# Mutating a minibinder against bacterial glutaredoxin

The target is a bacterial glutaredoxin: MKEVLVYTTNYCPYCVKAKELLKMKNINFKEIDLTGDDHARIELVTKAKGRKTVPQIFIGDYHVGGCDDLHTLNDQGKLEDLLK

The starting minibinder is: QKKEAKIKLVETKDSPLPDIVLFLDGEAIARVVFLDDMKNGKPNPKLGLAILDKNGNTIKSFVLYLKKPPTEKELIKLSKELFEKNLNVKAIDQ

Predicted structure:
Amino acid sequence: MKEVLVYTTNYCPYCVKAKELLKMKNINFKEIDLTGDDHARIELVTKAKGRKTVPQIFIGDYHVGGCDDLHTLNDQGKLEDLLK
Amino acid sequence: QKKEAKIKLVETKDSPLPDIVLFLDGEAIARVVFLDDMKNGKPNPKLGLAILDKNGNTIKSFVLYLKKPPTEKELIKLSKELFEKNLNVKAIDQ
């Protein structure tokens, strides 16, 4: 099963929405809190190829994108396939 | 003794300034990114220097805090200084 990473900050309603979707689907994830952590922020920006907003979600090496992208994958029924 | 490494400007989504990527022998070995987030309602501009492995993963990073967002020319100059300070290369514009 592939690791799910969610990059977040404090005061982030879209981060809450993304995490709630993952919880509702019983998907375990690791949260990486960028609040006050410039090195983690640099890691995100280099990894996300120019996406600098939160949340950003990764499944293994696959960059899902943000909250809307996660919901789109779920609506398409593709989320569980990426976890395998 | 210093190898020459090439700088490339890479346009990014979500930023008015490009990332500055350093290539040595065709491989991306470092990247400077401009971060201009807000902290407590105040601008918080900074440059991040990421040292990259062969897969493009950040293995080491450094932060340079700025008083204001740089111009593109200033970004290129600062990036060259950061690259040369932290790597044994001569960084050239191409």

All structures and binding outcomes here are computational estimates, and none has been measured.

## T12S and V33F

What happens when the binder takes T12S in a loop and V33F in strand 3? The pair is expected to enhance affinity. V33 touches only the target's V45, while the larger F33 also reaches I42 and K52, plausibly covering more nonpolar surface. Binder position 12 trades contact with target G50 for a hydrogen bond to K52, which the binder's S15 releases. This candidate becomes the working design.

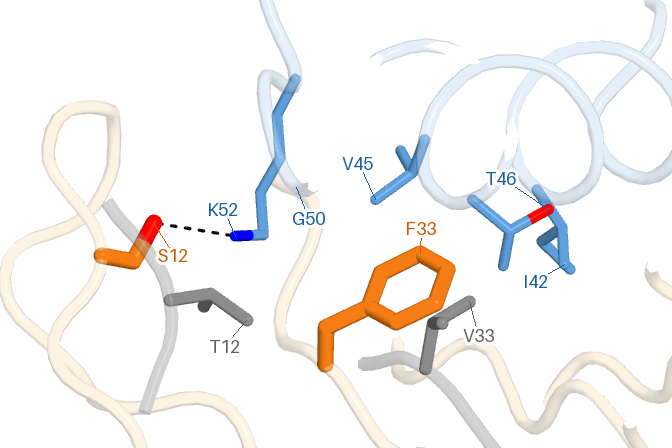
V33F and T12S near target I42, V45, G50 and K52, with old side chains gray, new ones orange and target residues blue. Here and below, any dashes link polar atoms that lie close in one sampled model; only those that persist from model to model count as bonds in the text.

## L35A, D37Q and V63I

How do L35A in strand 3, D37Q in a loop and V63I in strand 5 fare? The candidate is far less likely to bind, by the model. In the working design, L35 rests against target K52, D37 forms a salt bridge with target R41, and V63 meets target H39. Losing bulk and charge may matter, but no reliable complex emerges to show it.

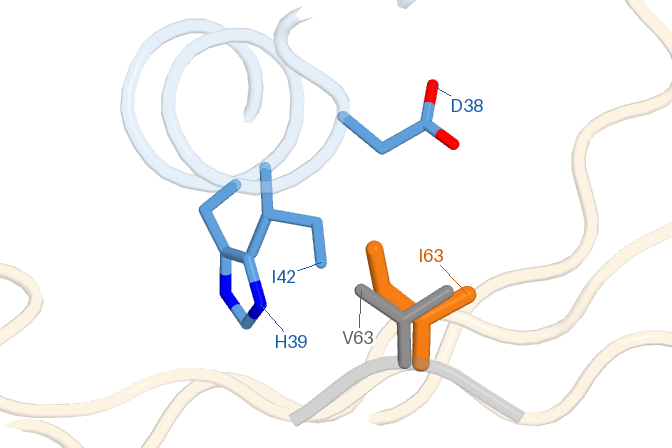
V63I beside target D38, H39 and I42.

## K46R and F62L

Does it help to combine K46R in strand 4 with F62L in strand 5? It is expected to hurt. Like lysine, R46 pairs with target D38 while sitting near the positive R41, and binder position 62 stays peripheral. Elsewhere, binder D37 and L52 lose their packing against target R41 and T46, respectively, which may account for the decline.

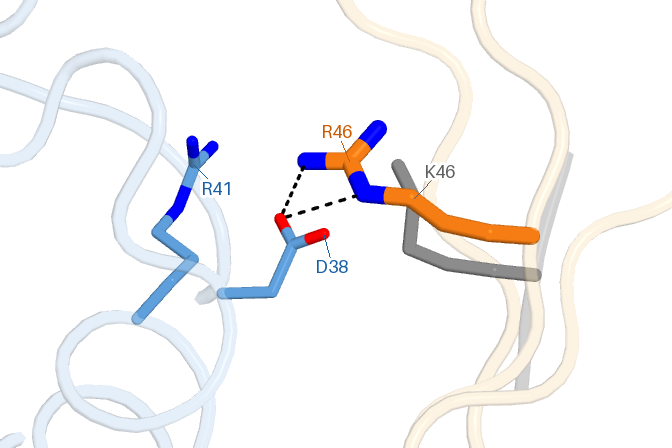
K46R beside target D38 and R41.

## L35F, A50G and S61A

What about L35F, A50G and S61A, across strands 3, 4 and 5? They make a poorer predicted binder. Binder position 35 shifts from target K52 to I42, while position 50 remains marginal. A61 lacks the hydroxyl that bonded to target H39, although its backbone bonds there instead. Any of these mutations could be responsible, and none is kept.

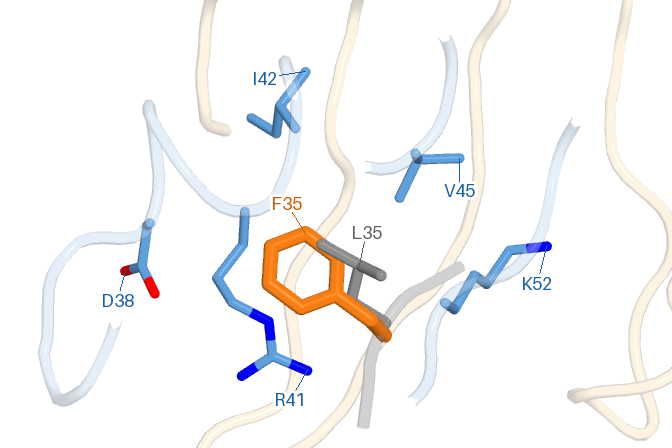
L35F among target R41, I42, V45 and K52.

## S12T, D19N and A28P

What follows from restoring threonine with S12T, alongside D19N in strand 2 and A28P in strand 3? Together they are expected to help. N19 replaces a salt bridge to target K52 with hydrogen bonds to K52 and the G50 backbone; unlike aspartate, its amide can donate as well as accept. T12 retains the bond to target K52, and P28 has no lasting contact.

Nearby, binder K13 gains a salt bridge to target D69, and binder D14 exchanges its salt bridge to target R51 for hydrogen bonds to T53. All three mutations enter the working design.

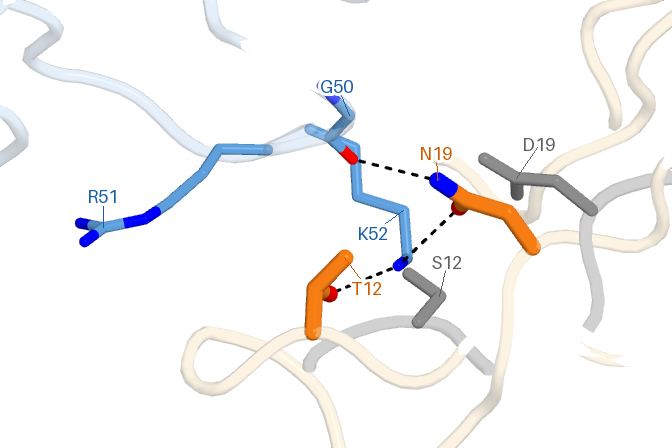
S12T and D19N beside target G50, R51 and K52.

## D14W

How does the binder's loop take the bulky D14W? The mutation is expected to reduce affinity. D14 lies against target R51 and T53, hydrogen bonding to T53 and the local backbone. Tryptophan contacts target D68 instead, and binder L35 loses touch with target K52. The new contact apparently cannot replace aspartate's polar network.

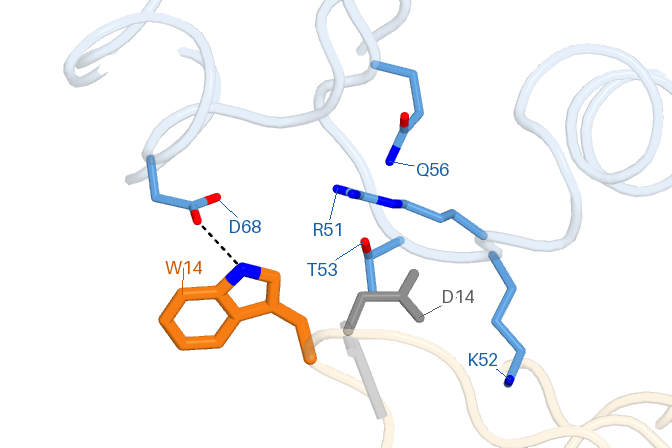
D14W with target R51, K52, T53 and D68.

## G41W

And tryptophan in another loop, with G41W? This candidate is a poorer predicted binder. G41 only grazes target Y11, and W41 finds no consistent partner. Binder T12, L17 and N19 lose hydrogen bonds to target K52, although contacts with G50 and R51 appear. The cost therefore seems indirect, perhaps arising from a change in loop shape.

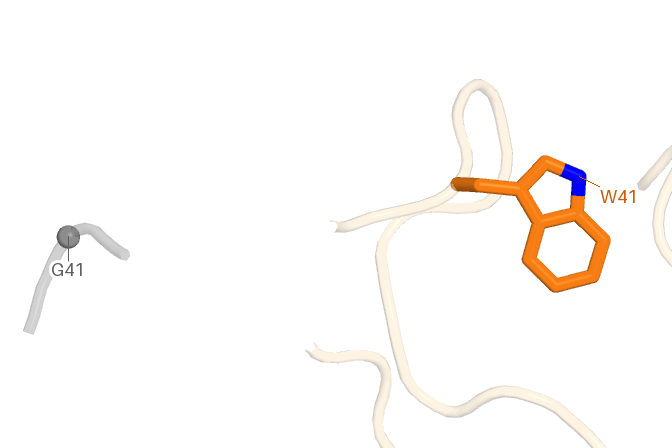
G41W, with the old binder laid onto the new pose and no target residue close enough to draw.

## V63H

What does V63H do in strand 5? It is expected to hurt badly. Valine sits against target D38, whereas the histidine variant cannot be placed on the target with confidence. A compact, branched side chain may suit both the strand and the available space better than a polar ring.

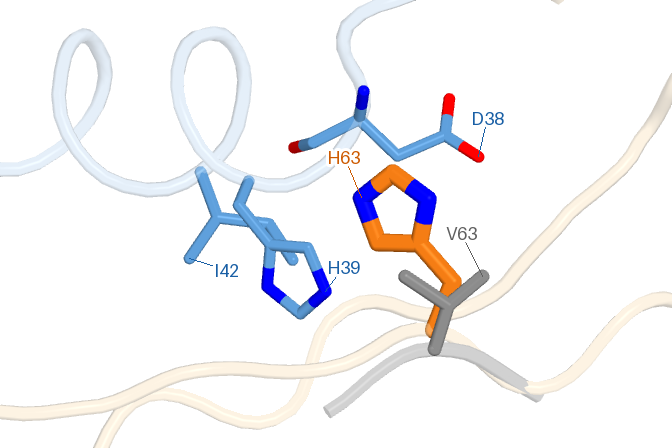
V63H laid onto the earlier design's pose, near target D38, H39 and I42.

## F33Q

What if F33Q makes this strand 3 position polar? Predicted affinity falls sharply. F33 spans target I42, V45 and K52, but with glutamine the binder adopts a different pose, in which Q33 contacts target Y14. This suggests that the nonpolar ring helps anchor the original arrangement.

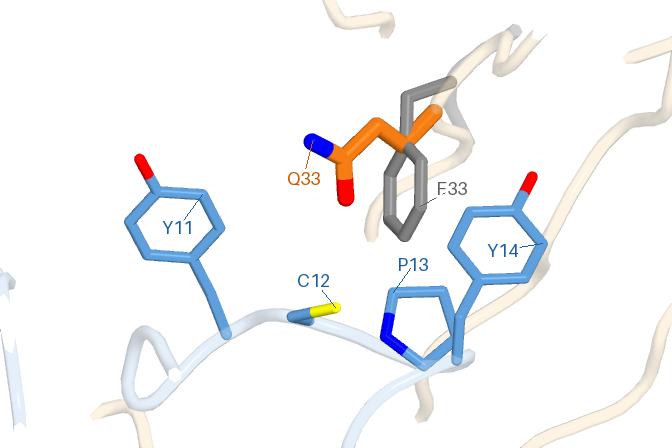
F33Q near target Y11, C12, P13 and Y14, with the old binder laid onto the new pose.

## K39L

Does removing a loop charge with K39L matter? By the model, the candidate is more likely to bind. Lysine has no stable target contact, and leucine only brushes target T35 and G36, which explains little. The benefit may come through other binder residues: D37 now packs against target R41 and escapes the nearby negative charge of target D38, while Y65 gains packing against D38. K39L joins the working design.

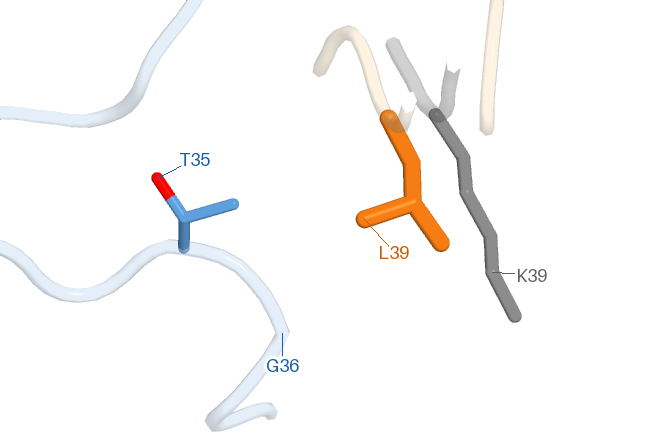
K39L beside target T35 and G36.

## F33Y and L39F

How do the larger side chains of F33Y and L39F compare? They are expected to reduce affinity. Y33 keeps the contacts with target I42, V45 and K52, and F39 turns a glancing touch into packing against target G36. The contacts do not explain the loss, though placing tyrosine's hydroxyl near a nonpolar patch could carry a cost.

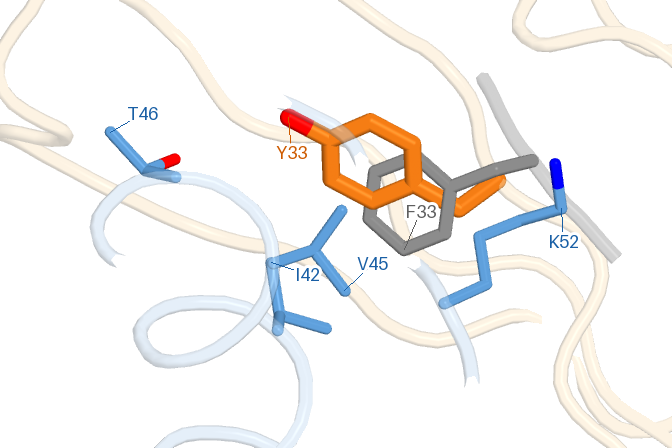
F33Y among target I42, V45, T46 and K52.

## L39P

What about stiffening the loop with L39P? The result is a poorer predicted binder. Position 39 moves from skimming target T35 and G36 to skimming Y11. Binder D37, M38 and Y65 lose packing against target R41, Y11 and D38, respectively. This undoes the contacts gained with leucine, suggesting that position 39 acts by positioning other residues.

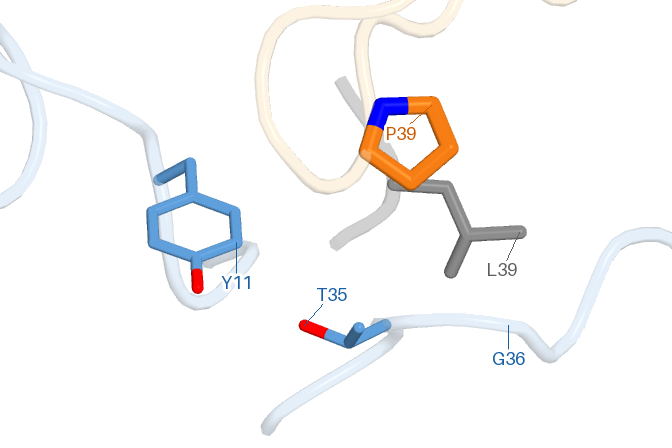
L39P near target Y11, T35 and G36.

## L35H

Can histidine replace leucine in strand 3, as L35H? The candidate is much less likely to bind, by the model. L35 nestles against target R41 and K52, while the variant yields no dependable pose. Both target residues have hydrocarbon stems beneath their charged tips, which probably suit leucine better than a polar ring.

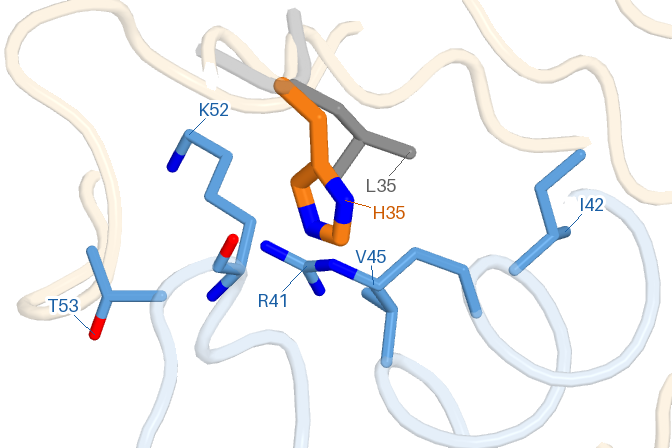
L35H laid onto the earlier design's pose, near target R41, I42, V45 and K52.

## T12S and Y65K

What comes of pairing T12S with Y65K in strand 5? A large drop in affinity is expected. Binder position 12 loses its hydrogen bond to target K52, and position 65 loses both its hydrogen bond and its packing with target D38. Despite its opposite charge, K65 forms no lasting salt bridge there. Serine bonded to K52 in an earlier working design, so its effect may depend on context.

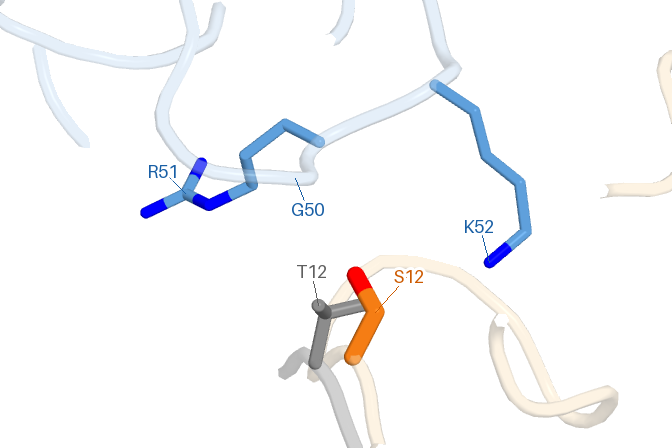
T12S beside target G50, R51 and K52.

## M38K, Y65K and L75Y

How does Y65K fare with M38K in a loop and L75Y in the helix? This combination is expected to hurt. K38 preserves methionine's contact with target Y11, and binder position 75 has no steady contact before or after. K65 again lets go of target D38, making it the likeliest cause, though Y65K is never tested alone.

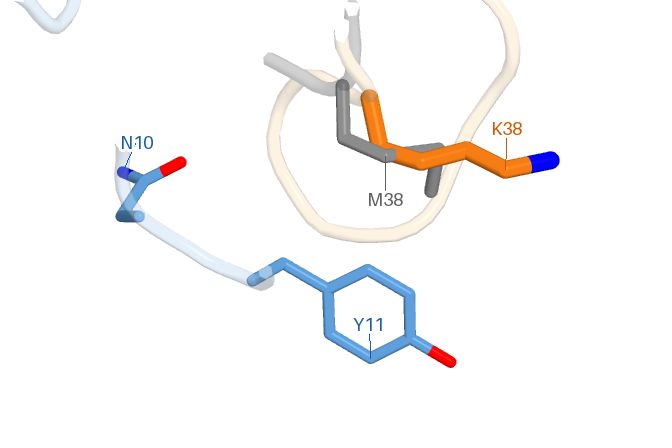
M38K beside target N10 and Y11.

## L35M and S61V

What do L35M and S61V bring to strands 3 and 5? They give a much poorer predicted binder. M35 holds on to target R41 but swaps K52 for I42. V61 touches target H39 and I42, yet cannot supply serine's hydrogen bond to H39. Either change could contribute, as could the lost packing between binder D37 and target R41.

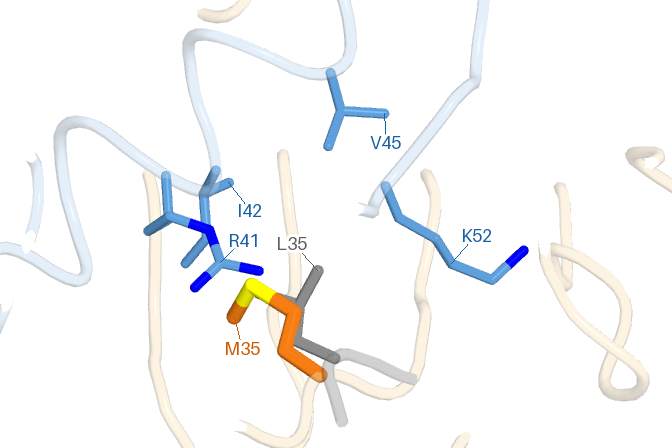
L35M among target R41, I42, V45 and K52.

## L35I and L49M

Do L35I in strand 3 and L49M in strand 4 shift the balance? Predicted binding is about the same. I35 retains target R41 but not K52, and binder position 49 still only grazes target I42. A hydrogen bond to target T46 passes from binder T58 to the backbone of binder G56. Contact between position 35 and target K52 thus seems dispensable here. The working design stays unchanged.

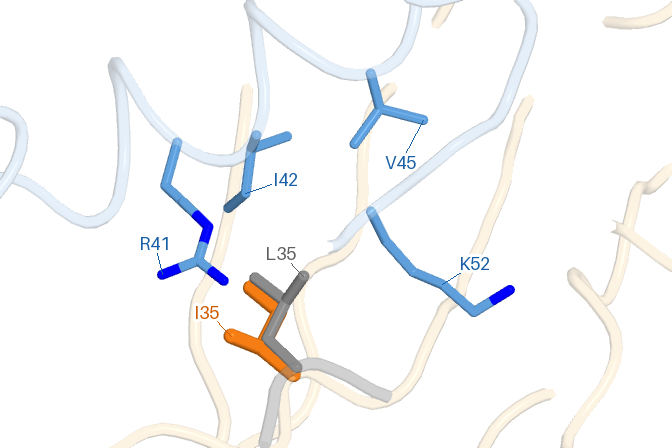
L35I among target R41, I42, V45 and K52.

## N19D

What happens when N19D returns strand 2 to aspartate? It is expected to reduce affinity greatly. D19 regains its salt bridge to target K52 but gives up asparagine's hydrogen bonds, including the one to the G50 backbone. Binder L17 also loses its backbone bond to K52. This isolated reversal suggests that the neutral amide fits the target loop better than a complementary charge does.

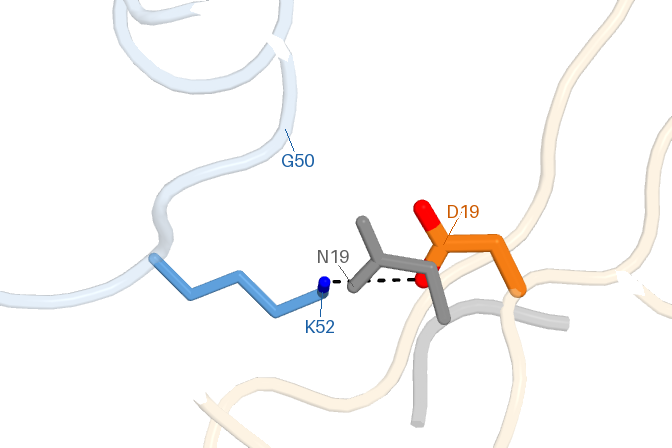
N19D beside target G50 and K52.

## The design with D19N, A28P, V33F and K39L

The best design overall carries D19N, A28P, V33F and K39L, with position 12 back at threonine. It is a far better predicted binder than the start, and its interface is modelled with confidence.

Its sequence is: QKKEAKIKLVETKDSPLPNIVLFLDGEPIARVFFLDDMLNGKPNPKLGLAILDKNGNTIKSFVLYLKKPPTEKELIKLSKELFEKNLNVKAIDQ

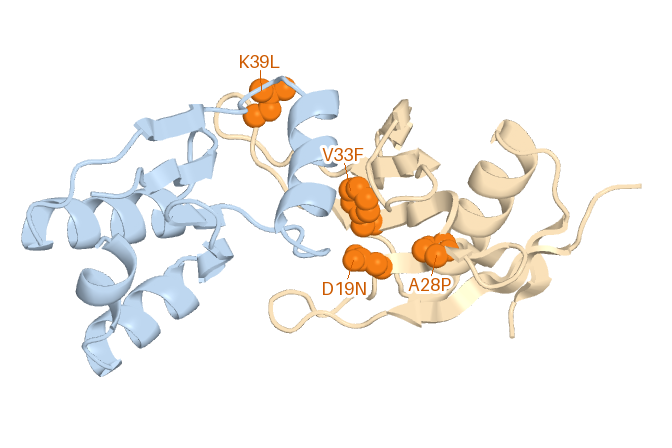
The final complex, with the target pale blue, the binder pale orange and side chains that differ from the start as orange spheres.

## What this target wants from a binder

The predictions favor nonpolar side chains against the target's R41, I42, V45 and K52: phenylalanine at binder position 33, and leucine or possibly isoleucine at 35. Along the target's G50 to T53 loop, they favor small hydrogen bonding residues, especially the binder's N19 and D14, supported by T12.

Along the target helix, the favored design pairs binder D37 with R41, K46 and Y65 with D38, and S61 with H39, although these binder positions are only mutated in combination. Single mutations support a compact valine at binder position 63 and leucine at 39, the latter probably acting indirectly.

The model disfavors glutamine at binder position 33, histidine at 35 or 63, aspartate at 19, proline at 39 and tryptophan at 14 or 41. Its preference is for a nonpolar center bordered by well-placed hydrogen bonds, which extra bulk or an opposite charge does not reliably replace.